A helical minibinder against a Ferrovibrio thioesterase

The starting design is a 68-residue minibinder that lays two helices against the strands of its target, a thioesterase from Ferrovibrio. All structures and binding effects described here come from computation, not measurement.

Target sequence: MTFDPAAAGWKQRSGQGPFTREVGPIWVKREKDGADGSAYALLAEERHTNSRGVVHGGMLMTLADHVLGWMVWDAVDRVACATVSLNNQFIAAVKPGDFLEMRGRIVRQTRSLIFIHGAATVGDRTVLTAEGIWKVLGQG

Starting binder: SERAIRRGVRRLFRDMAEALARDPAIDFTEDEKRAVRLAYAEIGEELGAILVRAARRIARGEESPEVN

Here is the predicted structure of the unmutated complex.
Amino acid sequence: MTFDPAAAGWKQRSGQGPFTREVGPIWVKREKDGADGSAYALLAEERHTNSRGVVHGGMLMTLADHVLGWMVWDAVDRVACATVSLNNQFIAAVKPGDFLEMRGRIVRQTRSLIFIHGAATVGDRTVLTAEGIWKVLGQG
Amino acid sequence: SERAIRRGVRRLFRDMAEALARDPAIDFTEDEKRAVRLAYAEIGEELGAILVRAARRIARGEESPEVN
């Protein structure tokens, strides 16, 4: 029986564009207040894998970009932002069937910059970390 | 060693922050450069702790050293 995120209290995030629909769905669960208070998730499938049968590193980067980007966007009340930097560390392999959860924390927010750090886990294993800088465009 | 992991990550993030702060293509103000340095120091401490935990799993046979 395949794991069912909806039965475990996850919802699909609304408003996902064509690229996100191709790689997703990406699931969300609110855990605490704040723009960084939701967990996001991807149920890994064979279509996400590279030629060696593990989830492609690029897919993990795509998840990190979506998750951290959404948190930043919410933190600035959906004002336009530009990514300055997004770095990832690949810590452990992810295989089809793994339920990959990602959480982040806004480390620092100034008028013009948002700094965020995130980690993706399968169970208690950290499989990826990511950090990024976004610049707020609408406020100068 | 665990100390070496933490020291290495701390140095890496300090160096990345300086590279960003000095990048002529990125027009950071002085306040923004300060924010980069502070944020990266905090992130570096957090990543160091995460990598120590991952290394402990490998040492206990709970995780393969292979990655994606």
């Amino acid at each position: 029986m395949t794991f069912d995120p909806a039965a475990a209290g996850w919802k699909q995030r609304s408003g996902q564009g064509p690229f996100t629909r191709e790689v997703g769905p990406i699931w969300v669960k609110r855990e605490k207040d704040g723009a960084d208070g939701s967990a996001y998730a991807l149920l890994a499938e064979e279509r996400h894998t590279n030629s060696r049968g593990v989830v492609h590193g690029g897919m993990l980067m795509t998840l990190a970009d979506h998750v951290l980007g959404w948190m930043v966007w919410d933190a600035v009340d959906r004002v336009a932002c530009a990514t300055v930097s997004l770095n990832n560390q690949f810590i452990a392999a992810v295989k089809p069937g793994d339920f990959l959860e990602m959480r982040g924390r806004i480390v620092r927010q100034t008028r013009s910059l948002i700094f965020i750090h995130g980690a993706a886990t399968v169970g208690d294993r950290t499989v990826l970390t990511a950090e990024g800088i976004w610049k707020v465009l609408g406020q100068g | 060693s665990e100390r070496a992991i933490r020291r290495g990550v701390r140095r890496l993030f300090r160096d990345m922050a300086e590279a960003l702060a000095r990048d002529p293509a990125i027009d950071f103000t002085e306040d923004e450069k300060r924010a980069v340095r502070l944020a990266y120091a905090e992130i570096g401490e957090e990543l160091g702790a995460i990598l120590v935990r991952a290394a402990r799993r490998i040492a206990r046979g709970e995780e393969s050293p292979e990655v994606n």

The second helix supplies most of the interface. Binder Ala35, Val36 and Ala39 gather around target Phe115, binder Ile43 rests against target Val107, His117 and Glu131, and binder Leu51 meets target Ile91. Binder Glu42 and Glu46 form salt bridges with target Arg105. From the first helix, Phe13 reaches target Glu131, while Phe28 in the connecting loop lies against target Leu113. Each variant is compared with the parent, meaning the best design so far.

The first variant carries I43Y, in the second helix, and predicted binding is essentially unchanged. Tyrosine keeps the isoleucine's partners and adds hydrogen bonds to the backbone of target Ile116 and Gly132. Losses elsewhere, including the salt bridge from binder Glu32 to target Lys135, may offset that gain. The starting design remains the parent.

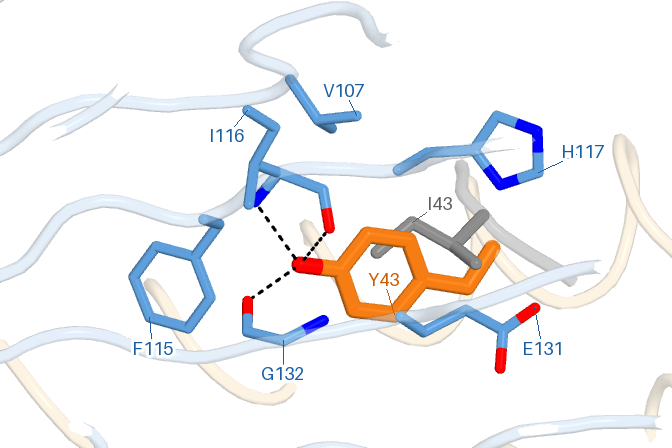
I43Y, with the old side chain gray, the new one orange, and target residues including Val107, Ile116, His117 and Gly132 blue. The close-ups each come from a single predicted structure, whose polar contacts are dashed; the text goes by what most predictions agree on, which may be fewer bonds.

M16R, in the first helix, is predicted to improve binding. Methionine only grazes target Asn87 and Glu131, whereas arginine forms a salt bridge with Glu131. A long, positively charged side chain probably helps by giving this acidic residue a partner. The variant becomes the parent.

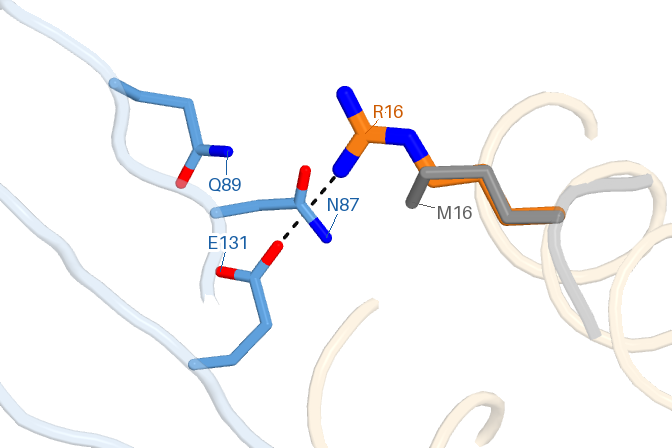
M16R beside target Asn87, Gln89 and Glu131.

With A54R, in the second helix, predicted binding is stronger. Alanine scarcely reaches target Ile91, but arginine lies against it and hydrogen bonds to its backbone, apparently making use of both its hydrocarbon stem and its polar tip. Other contacts shift too: binder Ile26 meets target Val84, and binder Glu63 loses its salt bridge to target Arg125. The edit is carried forward.

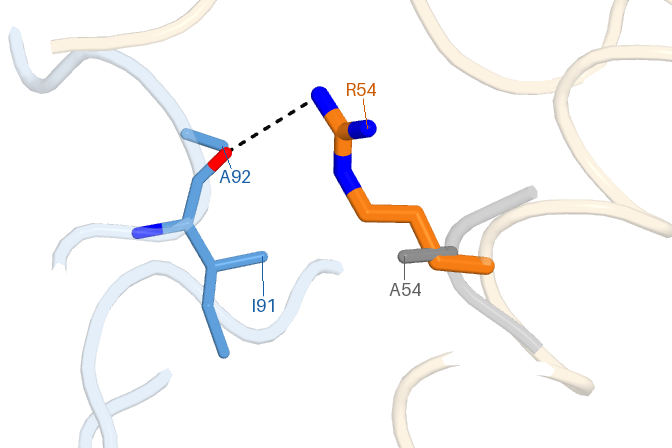
A54R beside target Ile91 and Ala92.

V36Y, earlier in the same helix, is predicted to impair binding. Valine sits against target Phe115, while the larger tyrosine makes only marginal contact with it. Binder Ala35 also loses Phe115, and binder Tyr40 loses target Ile133. Although other contacts form, the ring seems to unsettle a patch better suited to a compact side chain. Val36 stays.

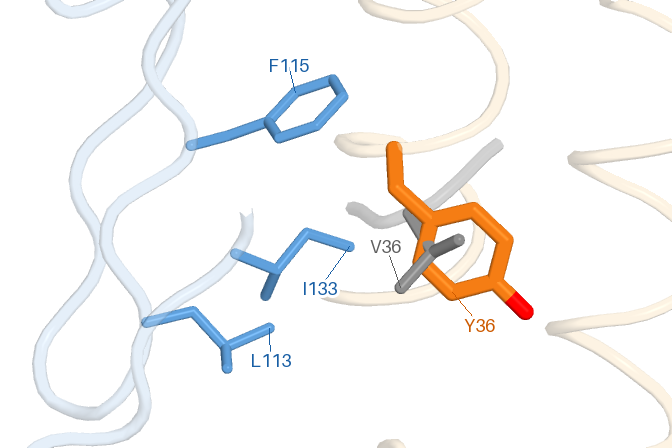
V36Y with target Leu113, Phe115 and Ile133.

E66A, in the binder's tail, makes no appreciable difference to predicted binding. Glutamate touches target Ala93 and forms a salt bridge with target Lys95, while alanine merely skims the target loop from Ile91 to Ala93. That salt bridge appears dispensable, and the parent is retained.

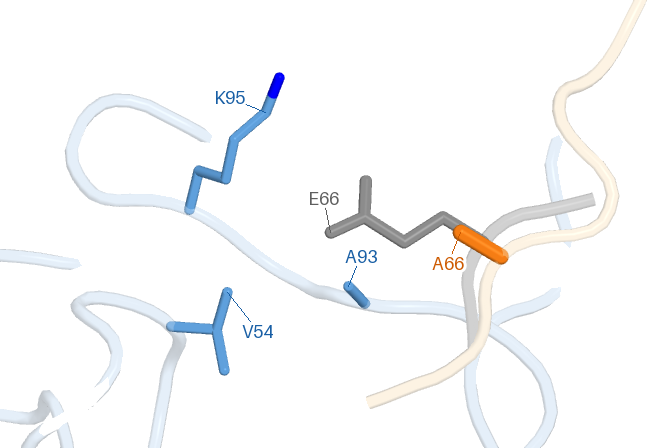
E66A with target Val54, Ala93 and Lys95.

The next variant combines V9A and F13M in the first helix, and predicted binding is much stronger. Neither valine nor alanine at position 9 has a lasting target contact, and methionine at 13 meets target Glu131 as phenylalanine does. The gains lie nearby: binder Leu12 and Arg16 engage target Gln89, the latter through a hydrogen bond, and binder Leu20 reaches target Ser85, though binder Leu47 releases Gln89. Less bulky side chains may let the helix settle onto the strands, but neither edit can be credited alone. Both pass into the new parent.

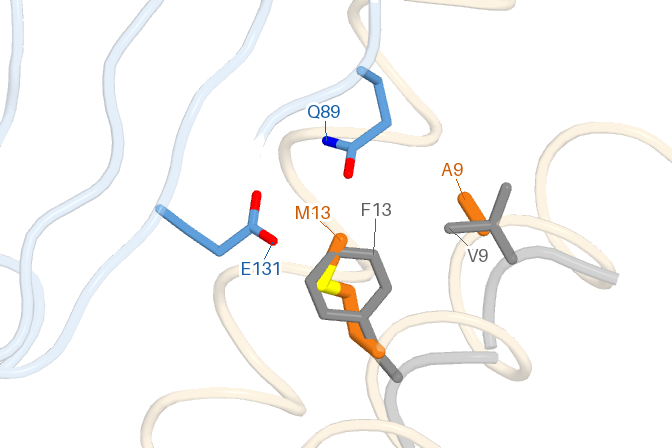
F13M and V9A with target Gln89 and Glu131.

Together, E32K and R57Q, at opposite ends of the second helix, are predicted to impair binding severely. Lysine at 32 keeps contact with target Leu113 but loses the glutamate's hydrogen bond to target Ser112. Glutamine at 57 replaces a salt bridge to target Asp124 with a hydrogen bond to its backbone. Poorer charge matching could matter at either end, since position 32 lies near target Lys135. Neither edit is kept.

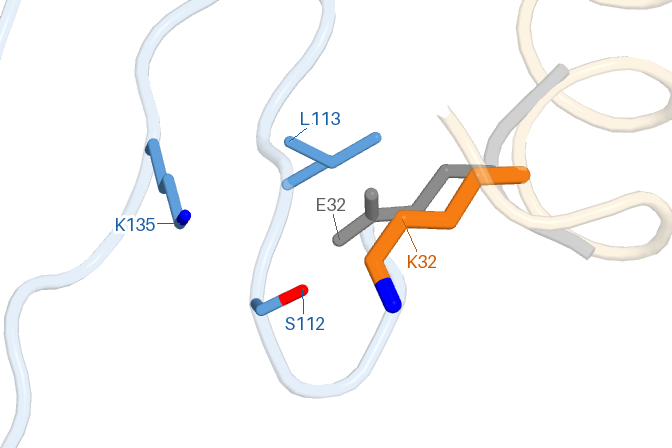
E32K near target Ser112, Leu113 and Lys135.

With A39V, in the second helix, predicted binding is weaker. Valine retains the alanine's contacts with target Arg108 and Phe115 and adds Val107. However, binder Leu38, Tyr40 and Glu42 lose their respective contacts with those same residues. A branched side chain may crowd out its neighbors here, so the parent keeps alanine.

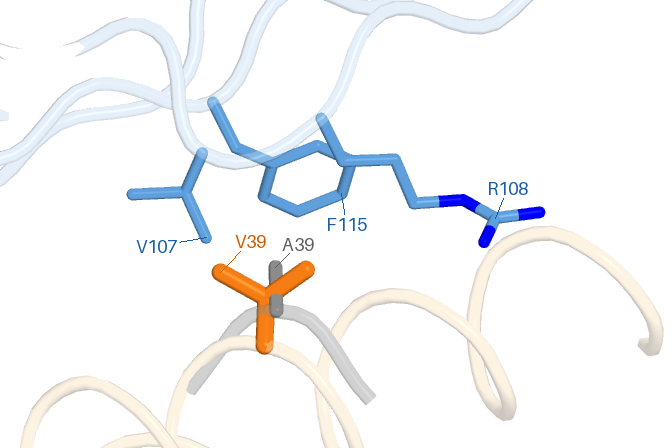
A39V among target Val107, Arg108 and Phe115.

Pairing I43N in the second helix with V67W in the tail makes predicted binding far weaker. Asparagine holds on to target Glu131 but gives up Val107 and His117. Tryptophan reaches target Ile91, where valine only brushes Ala93, and binder Leu12 and Leu20 lose their partners. Since tyrosine is tolerated at 43, a need for bulk and nonpolar surface there is plausible, although the tail edit may contribute. The parent stands.

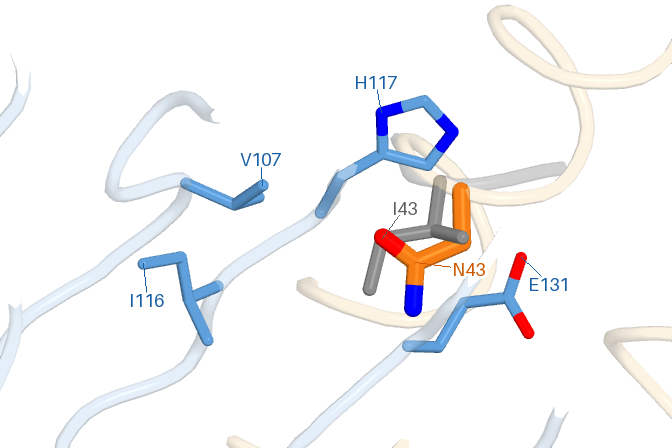
I43N with target Val107, Ile116, His117 and Glu131.

V67S leaves predicted binding about level. Valine hardly reaches target Ala93, and serine makes similarly faint contact with Ile91, Ala92 and Ala93. Neither side chain seems to contribute much from this tail position, and the edit is not adopted.

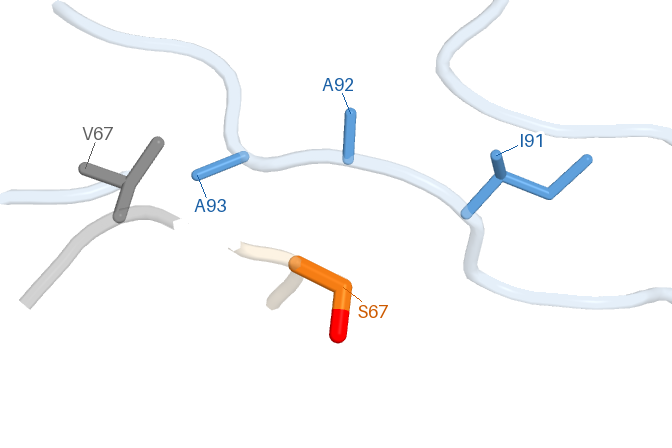
V67S near target Ile91, Ala92 and Ala93, with the old binder overlaid on the new pose.

M13Y and R16W, both in the first helix, are together predicted to impair binding greatly. Tyrosine keeps the methionine's contact with target Glu131 and adds hydrogen bonds to it and to Gln89. Tryptophan still touches target Asn87 but lacks the arginine's salt bridge to Glu131 and hydrogen bond to Gln89. Binder Leu12 and Leu20 also disengage. Lost charge pairing, added bulk or both may outweigh the new hydrogen bonds. Met13 and Arg16 remain.

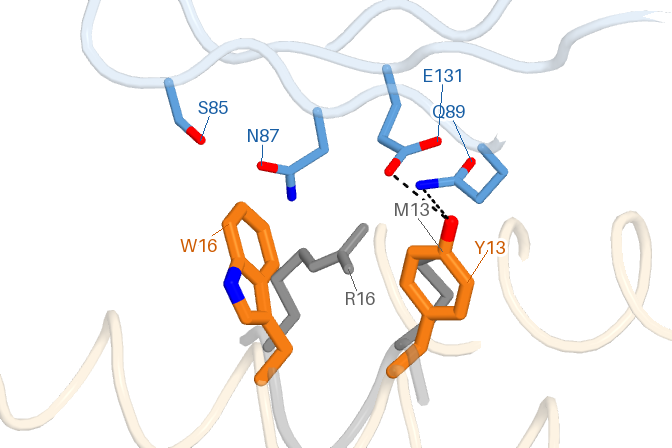
R16W and M13Y with target Ser85, Asn87, Gln89 and Glu131.

For the variant with the loop edits F28L and G61D, predicted binding is much weaker. Phenylalanine rests on target Leu113, whereas leucine only grazes Leu113 and Phe115. Position 61 has no stable target contact with either residue. The missing ring is a likely cause, though replacing a flexible glycine could also strain the binder's backbone. Both edits are dropped.

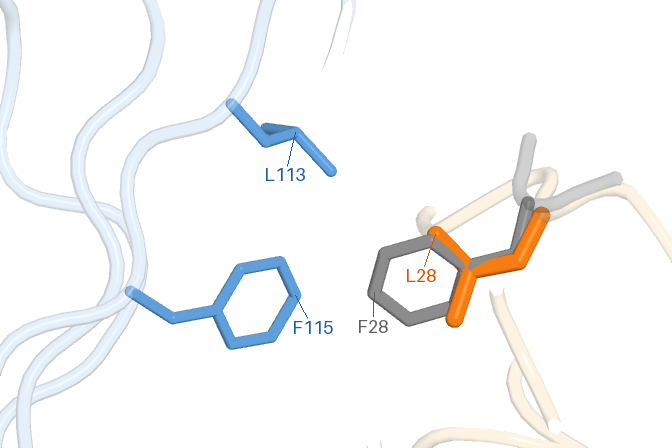
F28L near target Leu113 and Phe115, with the old binder overlaid on the new pose.

When F28L is paired with R54K, predicted binding is also far weaker. Leucine again falls almost out of reach of target Leu113. Lysine at 54 preserves the arginine's contact with target Ile91 and hydrogen bonds to its backbone. The shared edit points toward a need for the broad phenylalanine ring at 28, although F28L is not tested alone. The parent is unchanged.

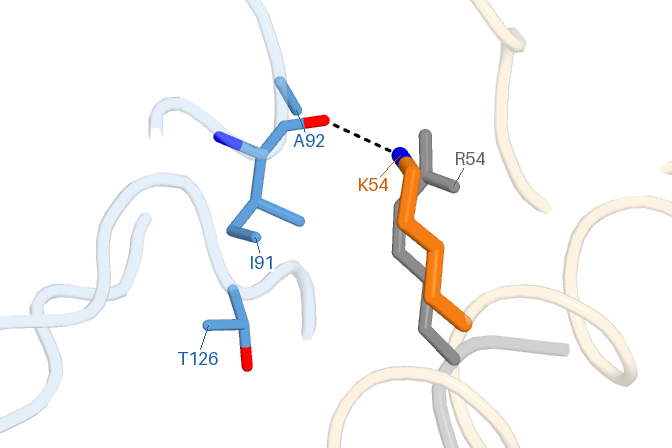
R54K beside target Ile91, Ala92 and Thr126.

E46A, midway along the second helix, has little effect on predicted binding. Glutamate forms a salt bridge with target Arg105 and a hydrogen bond with target His117, while alanine just brushes His117. Binder Glu42 also pairs with Arg105, which may soften the loss. Glu46 stays in the parent.

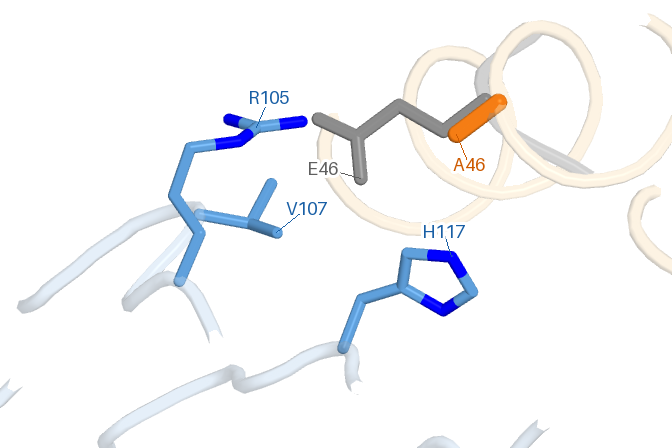
E46A with target Arg105, Val107 and His117.

The combination of E32R and L51M, both in the second helix, is predicted to impair binding. Arginine keeps the glutamate's contacts with target Ser112 and Leu113 and adds a hydrogen bond to the backbone of target Gly140, but it brings positive charge close to target Lys135. Methionine meets target Ile91 as leucine does, and binder Arg16 loses its hydrogen bond to target Gln89. Repulsion would fit both this variant and the one containing E32K, though neither isolates it. These edits are set aside.

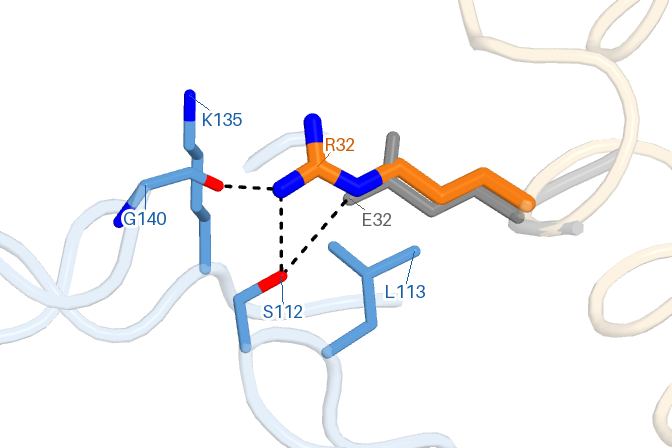
E32R near target Ser112, Leu113, Lys135 and Gly140.

With D15E, in the first helix, predicted binding is about the same. Neither acidic side chain has a persistent target contact. The salt bridge from binder Arg57 to target Asp124 disappears without evident cost, suggesting that it is not essential. The parent is retained.

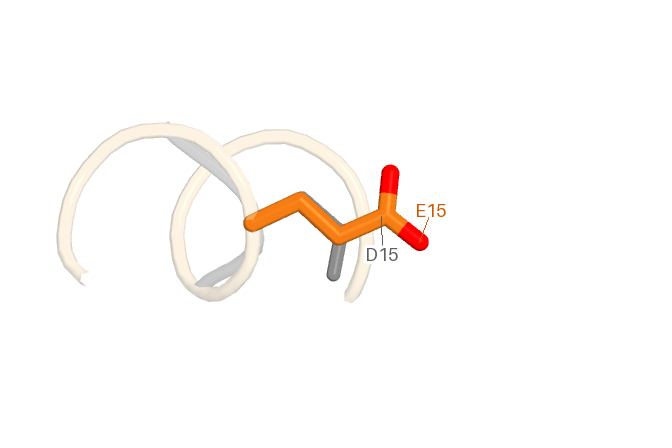
D15E, with no target residue close enough to be drawn.

The best design overall carries V9A, F13M, M16R and A54R. Its predicted binding is much stronger than that of the starting design, and its interface is modelled with confidence.

Final binder: SERAIRRGARRLMRDRAEALARDPAIDFTEDEKRAVRLAYAEIGEELGAILVRRARRIARGEESPEVN

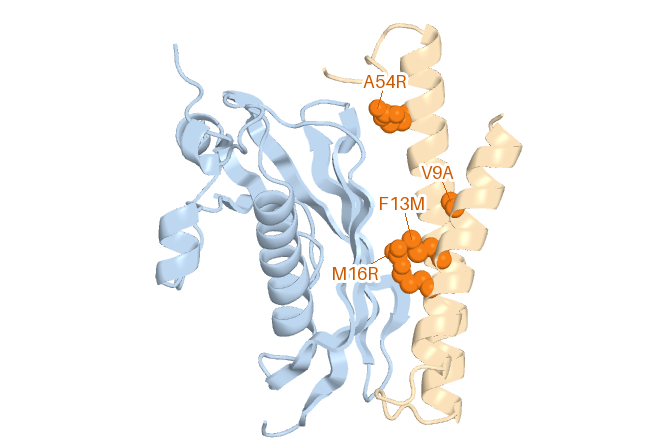
The whole final complex, with the target pale blue, the binder pale orange and the side chains that differ from the start as orange spheres.

The predictions favor a binder that engages the target's strands with both helices. On the first helix, they favor arginine at 16 to pair with target Glu131, along with the combination of Ala9 and Met13. On the second, they favor compact Val36 and Ala39 against target Phe115, a substantial side chain such as isoleucine or tyrosine at 43 over target Val107 and His117, and a long one such as arginine at 54 to reach target Ile91. Paired edits also support keeping binder Phe28 against target Leu113 and binder Glu32 near target Ser112 and Lys135.

The predictions argue against extra bulk at binder positions 36 and 39. Less directly, they argue against positive charge at 32, a smaller residue at 28, a short polar one at 43, and aromatic rings at both 13 and 16. Binder positions 15, 46, 66 and 67 tolerate the single edits tried, so a salt bridge seen in a model is not always one that predicted binding depends on.